# Designing a minibinder for a DUF1579 protein

A tryptophan at the end of a strand, just before a proline–glycine turn, marks this site on a bacterial DUF1579 domain-containing protein. The binder is a 70-residue miniprotein. All structures and binding changes here come from a computational model that scores predicted interfaces, not from measurement.

Target sequence: MTTIRDLDRLTGTWTVTGGATGTVTYTWLDGGHFLVQHIDLHQNGQHVTGIEIIGHHRPFGAEQADPDVTSRFYGRDGETLDYVYDIDGDTLTIWGGHRGSPARYRADFDAEGTTLSGEWVWPGGSYRATQTRVR

Starting binder: MSESIRKLFEKELEELEEALKIFKISEDEVDKAVEELREIAENAEDEEEFKEEYKELAQELFGKAILLKA

Predicted complex (target, then binder):
């Protein structure tokens, strides 16, 4: 079972190349329950900026957080998208919306944890991209 | 439409509808996409033509839809 702590390996700043280009940065929100991803990418002719908040959600009044690692992206155009994260060994999987979605990302960390190379796929299409750690 | 194309259409339709709803494509756009995929399936002579036409449809639909992660 993936926990938000398993995603600590994402922290830092990455340059993205390939089918999307730009920069993403992951930082911990104070308290250690959420990663915040800052997104500044060009993809498919669009400049995409926003933030994504990733973690175990605990609704007000709940004693325990949801065991799944989920997120919501908030974009400059006001659009929001939800995702589910999973990590298995050196493989990161992100599903759009829910686990098992046909719209999903899968990528592998290299042995040093300095590159994350993979692909988003969806019905009818895909793109590949590589994230290279700046810091 | 042939049996092989019908099976491919049913599989791709299910996945397409799920993805469009996940990415909040409007109900009207989903309905149009479903009809376009159906027309592609009805008119395709073989699986290769179906897949090629579907790829073009998907590019139109998801060219604006956001896959925001590398």
């Amino acid at each position: 079972m993936t926990t938000i702590r398993d995603l600590d390996r994402l922290t830092g700043t990455w340059t993205v190349t390939g089918g999307a280009t730009g920069t993403v940065t992951y930082t911990w929100l104070d308290g250690g329950h959420f990663l915040v991803q800052h997104i500044d990418l060009h993809q498919n002719g669009q400049h995409v900026t926003g933030i994504e908040i990733i973690g175990h959600h605990r609704p007000f009044g709940a004693e325990q957080a949801d065991p799944d690692v989920t997120s919501r992206f908030y974009g400059r155009d006001g659009e929001t998208l939800d995702y589910v994260y999973d990590i298995d060994g050196d493989t990161l999987t992100i599903w759009g919306g829910h686990r098992g979605s046909p719209a999903r990302y899968r990528a592998d960390f290299d042995a040093e944890g300095t590159t994350l190379s993979g692909e988003w796929v969806w019905p009818g299409g895909s793109y590949r991209a590589t994230q290279t750690r700046v810091r | 439409m042939s049996e092989s194309i019908r099976k491919l259409f049913e599989k791709e339709l299910e996945e397409l509808e799920e993805a469009l709803k996940i990415f909040k494509i409007s109900e009207d756009e989903v309905d149009k996409a479903v009809e376009e995929l159906r027309e592609i399936a009805e008119n395709a002579e073989d699986e290769e033509e179906f897949k090629e036409e579907y790829k073009e449809l998907a590019q139109e639909l998801f060219g604006k839809a956001i896959l925001l992660k590398a």

Each variant changes the reference, meaning the best binder so far, and is compared with it. The first reference is the starting binder, which the model cannot place reliably on the target.

## Variant 1

Q: What does A58S/L68P do in helix 3 and the tail that follows it?

A: It ranks higher and becomes the reference. The binder now has a defined pose. Its S58 hydrogen-bonds to target W122 and the P123 backbone and touches G124, while its P68 rests on target F73 and L81. A small hydroxyl plausibly suits the turn, and proline may steady the tail, but their effects cannot be separated.

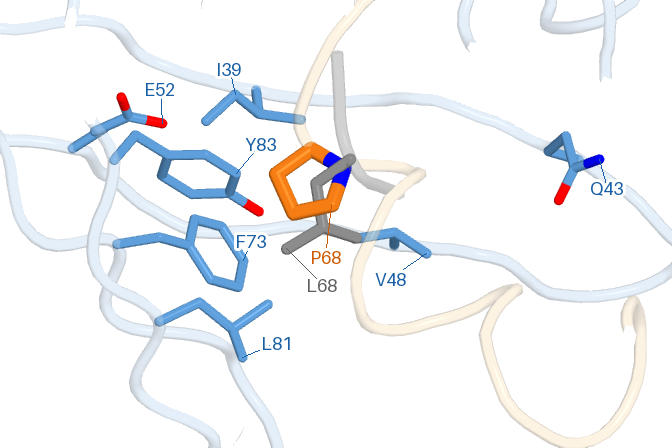
Binder change L68P near target F73 and L81, with the old side chain gray, the new one orange and target residues blue. Each close-up shows one of several predicted models, with close polar atoms joined by dashes; only those that persist from model to model count as bonds in the text.

## Variant 2

Q: How does L67F/A70Q fare in the tail?

A: Predicted binding is about the same, so the reference stays. Binder position 67 moves from target Q43 to W122, and position 70 from target V16 and Q131 to Y105 and W120. The backbone hydrogen bond to target Y127 passes from binder K69 to Q70, so contacts seem mostly to be traded.

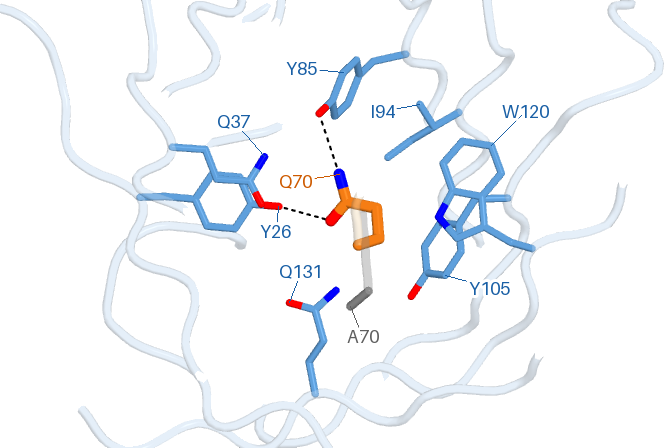
Binder change A70Q near target Y105, W120 and Q131.

## Variant 3

Q: What if A70Q is paired with K69I?

A: The ranking hardly moves, and neither change is kept. Isoleucine gives up the lysine's salt bridge to target E52 and hydrogen bonds to Y85 and Y127, but still touches Y83 and W120. Binder Q70 meets only target Q131. Those polar bonds therefore look dispensable.

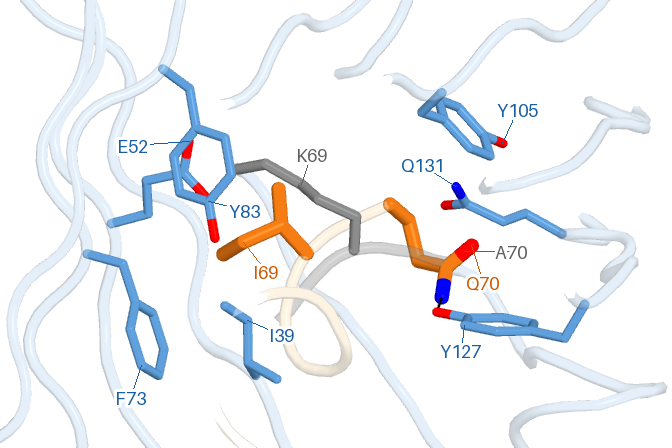
Binder changes K69I/A70Q near target E52, Y83 and Q131.

## Variant 4

Q: What follows from E15I/I22L in helix 1, together with S58F?

A: Predicted binding is far weaker, and no reliable pose remains. In the reference, binder E15 touches target P123, and binder I22 lies against target G97 and H98. Phenylalanine cannot make the serine's side-chain hydrogen bonds and may crowd the turn, though any of the three changes could contribute.

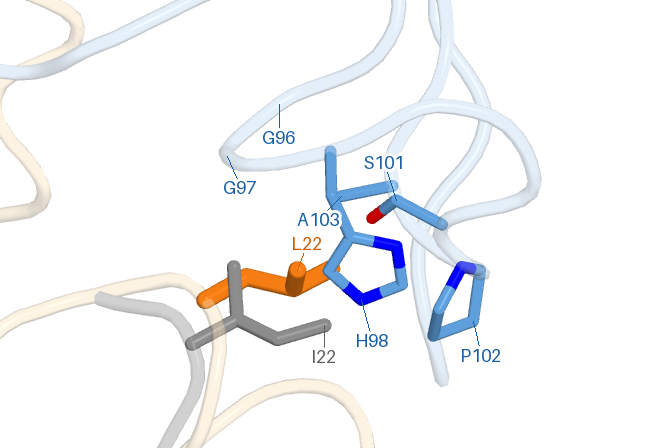
Binder change I22L near target G97 and H98, with the variant laid onto the earlier pose.

## Variant 5

Q: How does A19G/S58E compare?

A: It ranks lower, again without a dependable pose. Glycine removes the methyl group that touched target P123 and may loosen helix 1. Glutamate is probably too long to reproduce serine's bonds at the turn.

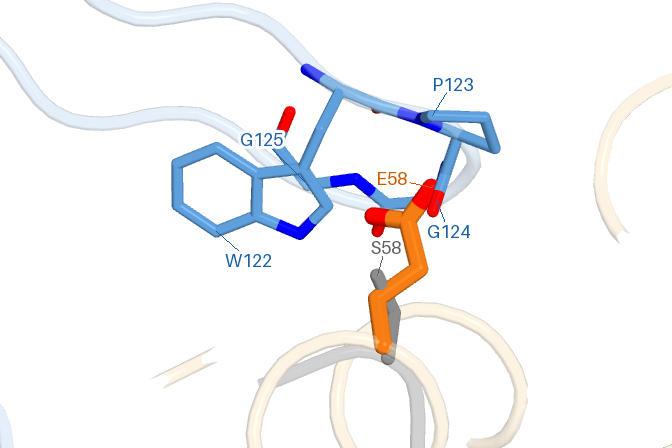
Binder change S58E near target W122, P123 and G124, with the variant laid onto the earlier pose.

## Variant 6

Q: What happens when Y54L in helix 3 joins L67F/K69I?

A: Predicted affinity increases, and all three changes carry forward. Binder F67 lies among target W120, W122 and Y127, with backbone hydrogen bonds to Q43 and Y127. Binder I69 touches target I94 and W120, while the smaller L54 keeps target G124 but leaves P123. Hydrophobic side chains plausibly suit this aromatic patch. Neither tail change helped when paired with A70Q, so the gain may depend on the combination or on Y54L.

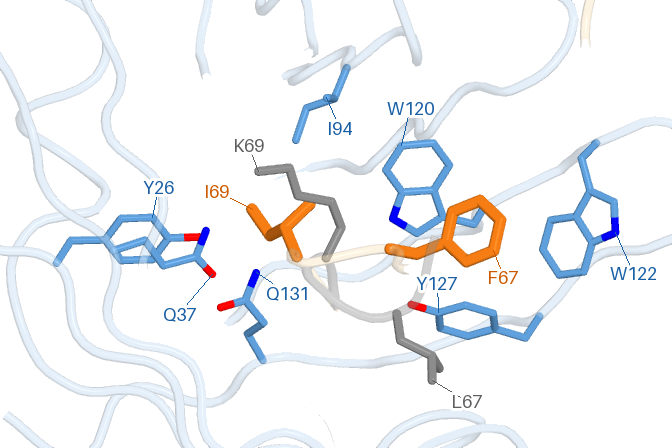
Binder changes L67F/K69I near target I94, W120, W122 and Y127.

## Variant 7

Q: Where does P68N/A70L leave the tail?

A: The variant is inferior by the score. Binder P68 touched target I39, F73 and Y83, whereas asparagine reaches V48 and F73. Binder L70 shifts to target Y105 and loses the backbone bond to Y127. A flexible, polar residue may suit this hydrophobic surface less well than proline.

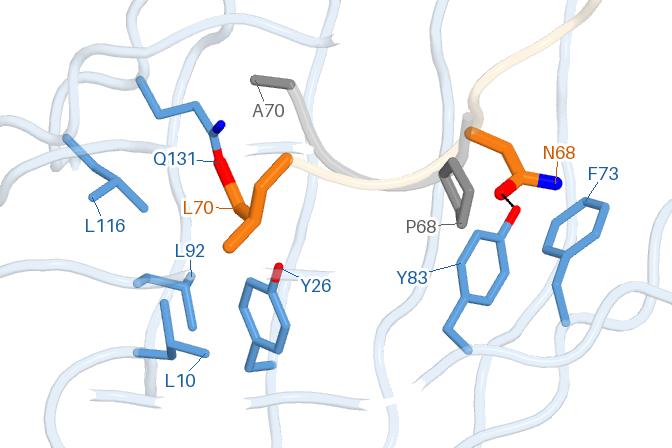
Binder changes P68N/A70L near target F73, Y83 and Q131.

## Variant 8

Q: What comes of L54N/F62W in helix 3, plus F67M?

A: It ranks far lower, and the model cannot settle on a pose. Both binder phenylalanines had touched target W122, and binder L54 had touched target G124. Reshaping all three contacts at once may disrupt the fit around the turn.

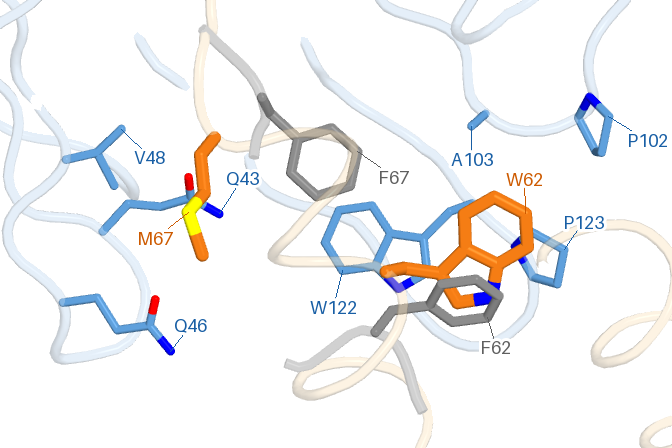
Binder changes F62W/F67M near target Q43, W122 and P123.

## Variant 9

Q: What is the effect of F23Y in helix 1 with F67L?

A: The pair is predicted to weaken binding greatly. Binder Y23 keeps target L81 but loses A103. Binder L67 retains only target W122, with both backbone bonds gone, and binder I69 leaves target I94 and W120. The smaller side chain may hold the tail less securely, though the added hydroxyl could also matter.

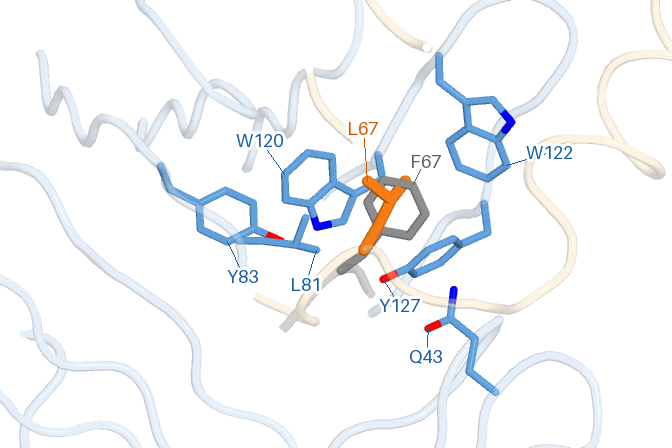
Binder change F67L near target W120, W122 and Y127.

## Variant 10

Q: How does the binder respond to S58N/F67W/I69V?

A: Predicted affinity decreases. Binder W67 keeps its backbone bonds and adds target Y83 and A103, while binder V69 moves from target I94 and W120 to E52, F73 and Y83. Binder N58 touches target P123 but makes neither of serine's hydrogen bonds. Every replacement of S58 has come in a lower-ranked variant, which suggests that serine's size and hydroxyl matter.

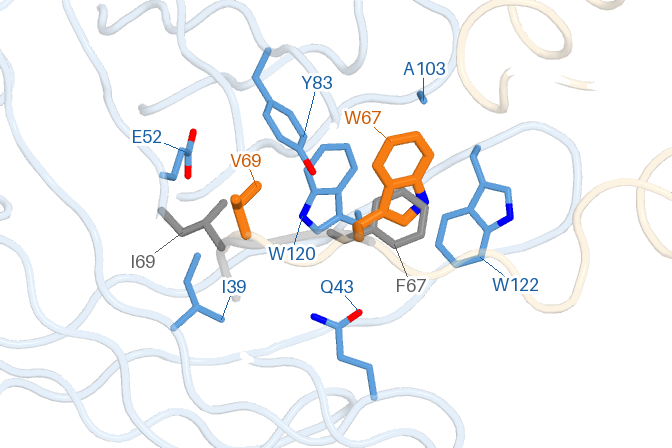
Binder changes F67W/I69V near target E52, Y83, W120 and W122.

## Variant 11

Q: What about E15D in helix 1 and K64N in the tail?

A: Predicted binding is stronger, making this the new reference. Binder D15 touches target P123 as well as P102, and binder N64 rests against target Q46, which lysine only grazed. Shorter side chains may sit more snugly here, although binder F67 loses its backbone bond to target Q43.

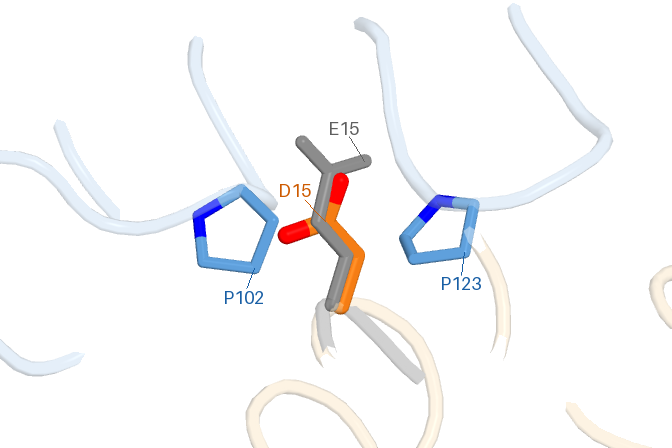
Binder change E15D near target P102 and P123.

## Variant 12

Q: How does E12S in helix 1 combine with F67I?

A: The result is far inferior by the score. Binder position 12 loses a faint contact with target P123, yet binder I67 keeps the aromatic partners of phenylalanine. Elsewhere, binder L54 leaves target G124 and binder I66 leaves target F73. These modest shifts do not explain so large a drop.

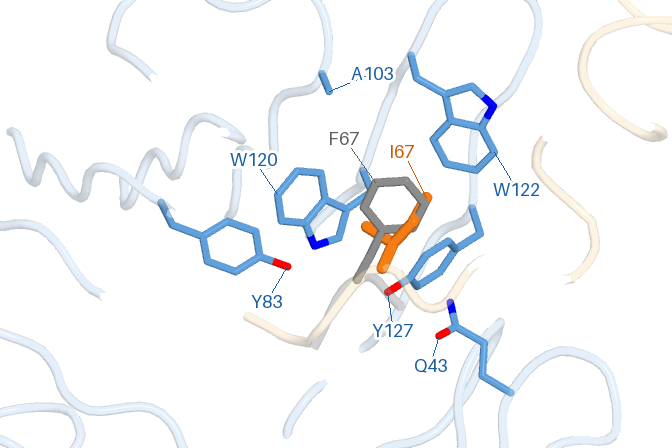
Binder change F67I near target W120, W122 and Y127.

## Variant 13

Q: What if E12S comes with F62L/I69F?

A: This ranks far lower. Binder L62 still touches target W122. Position 69, which in this reference lies by target Y105 and Q131, moves to W120, and binder I66 again leaves target F73. The shared E12S is a suspect, perhaps because serine favors helices less, but it is never tested alone.

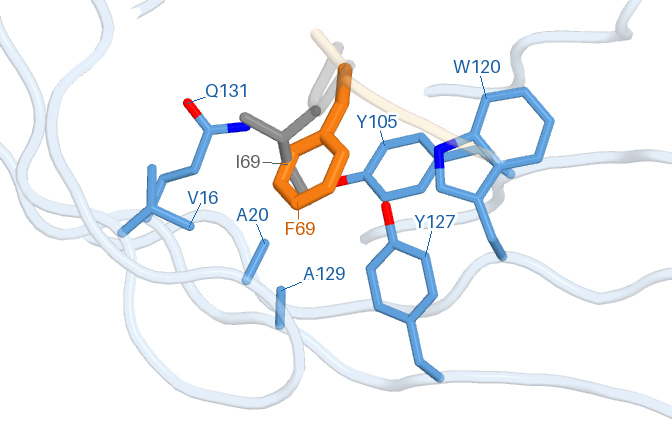
Binder change I69F near target Y105, W120 and Q131.

## Variant 14

Q: What does E18N/A19M in helix 1 do alongside K55H in helix 3?

A: Predicted affinity falls sharply. Binder N18 loses glutamate's hydrogen bond to target H98. Binder M19 spreads from target P123 to P102, A103 and W122, and binder H55 bonds to the target G124 backbone. However, binder S58 loses its bond to target W122, and binder L54 leaves G124. The long methionine may push its neighbors out of place.

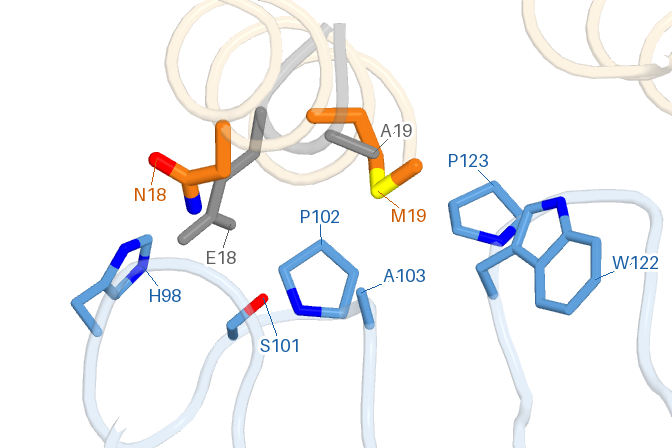
Binder changes E18N/A19M near target H98, P102, W122 and P123.

## Variant 15

Q: How does A19V/F23A/I66A/A70Q, spanning helix 1 and the tail, perform?

A: It ranks higher and replaces the reference. Binder V19 adds target P102 and A103 to its P123 contact, perhaps filling that space without methionine's length. Binder A23 only brushes target L81, and binder F67 leaves target W120 and W122 for L81, possibly using the room vacated by F23.

Binder A66 keeps only target V48, and position 70 trades backbone bonds to target Q37 and Y85 for contact with Y105. Binder K24 gains a salt bridge to target D82, despite the like charge of target R72 nearby. No single change can take the credit.

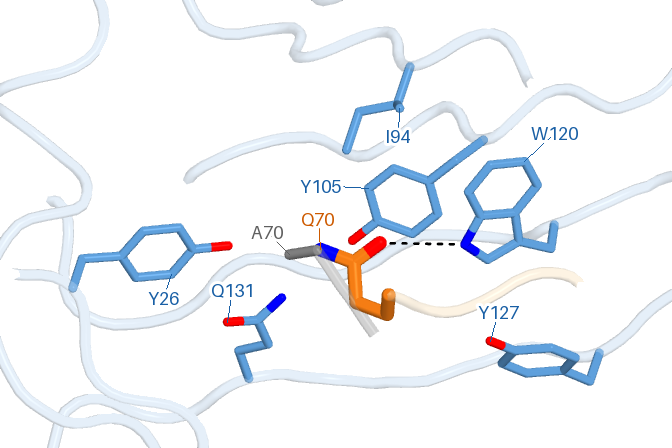
Binder change A70Q near target Y105 and W120, with the old binder laid onto the new pose.

## Variant 16

Q: What results from I22Y in helix 1 with K55H?

A: Predicted binding is weaker, so the reference stays. Binder Y22 leaves target H98, reaches L81 and bonds to the D82 backbone, while binder H55 again bonds to target G124. The binder loses K24's salt bridge and F67's contact with target L81, so the larger ring may displace more useful contacts.

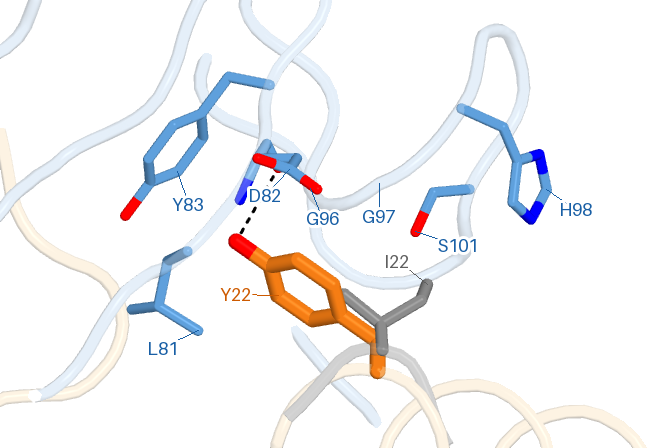
Binder change I22Y near target L81, D82, G97 and H98.

## What this target wants

Variant 15 is the best overall. It ranks far higher than the start and has a confidently predicted interface.

Final binder: MSESIRKLFEKELEDLEEVLKIAKISEDEVDKAVEELREIAENAEDEEEFKEELKELSQELFGNAAFPIQ

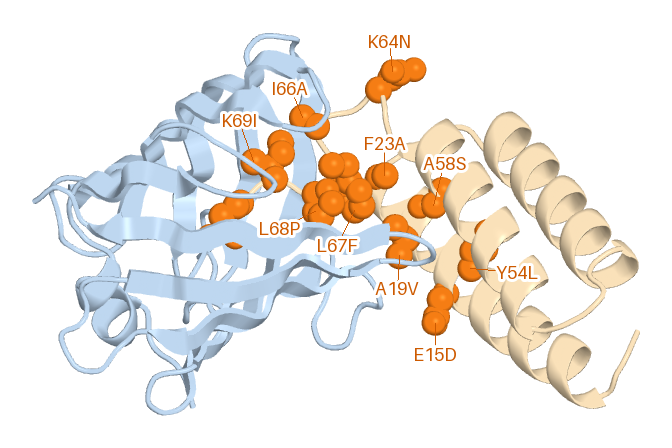
The whole final complex, with the target pale blue, the binder pale orange and side chains that differ from the start as orange spheres.

Because changes always came in groups, these preferences are inferences. At the target's W122–G124 turn, the predictions favor a small hydrogen-bonding serine at binder position 58, flanked by hydrophobic L54 and F62.

In helix 1, they favor compact D15 and V19 against target P102, L16 against target P123, and I22 along target G96–H98. Binder E18 supplies a hydrogen bond to target H98, and binder K24 a positive charge for target D82.

In the tail, they favor a hydrophobic F67–P68–I69 run, with alanines at binder positions 23 and 66 perhaps making room. In the final pose, F67 covers target L81 and A103. P68 lies on target W120 and W122, with backbone bonds to Q43 and Y127. I69 meets target I39, V48, F73 and L81. The tail shifts between designs, so these exact pairings are less certain than its hydrophobic character.

The predictions argue against larger residues at binder positions 22 and 58, glycine or methionine at 19, serine at 12, and replacing F62, F67 or P68. They also disfavor new contacts that come at the cost of S58's hydrogen bonds or K24's salt bridge.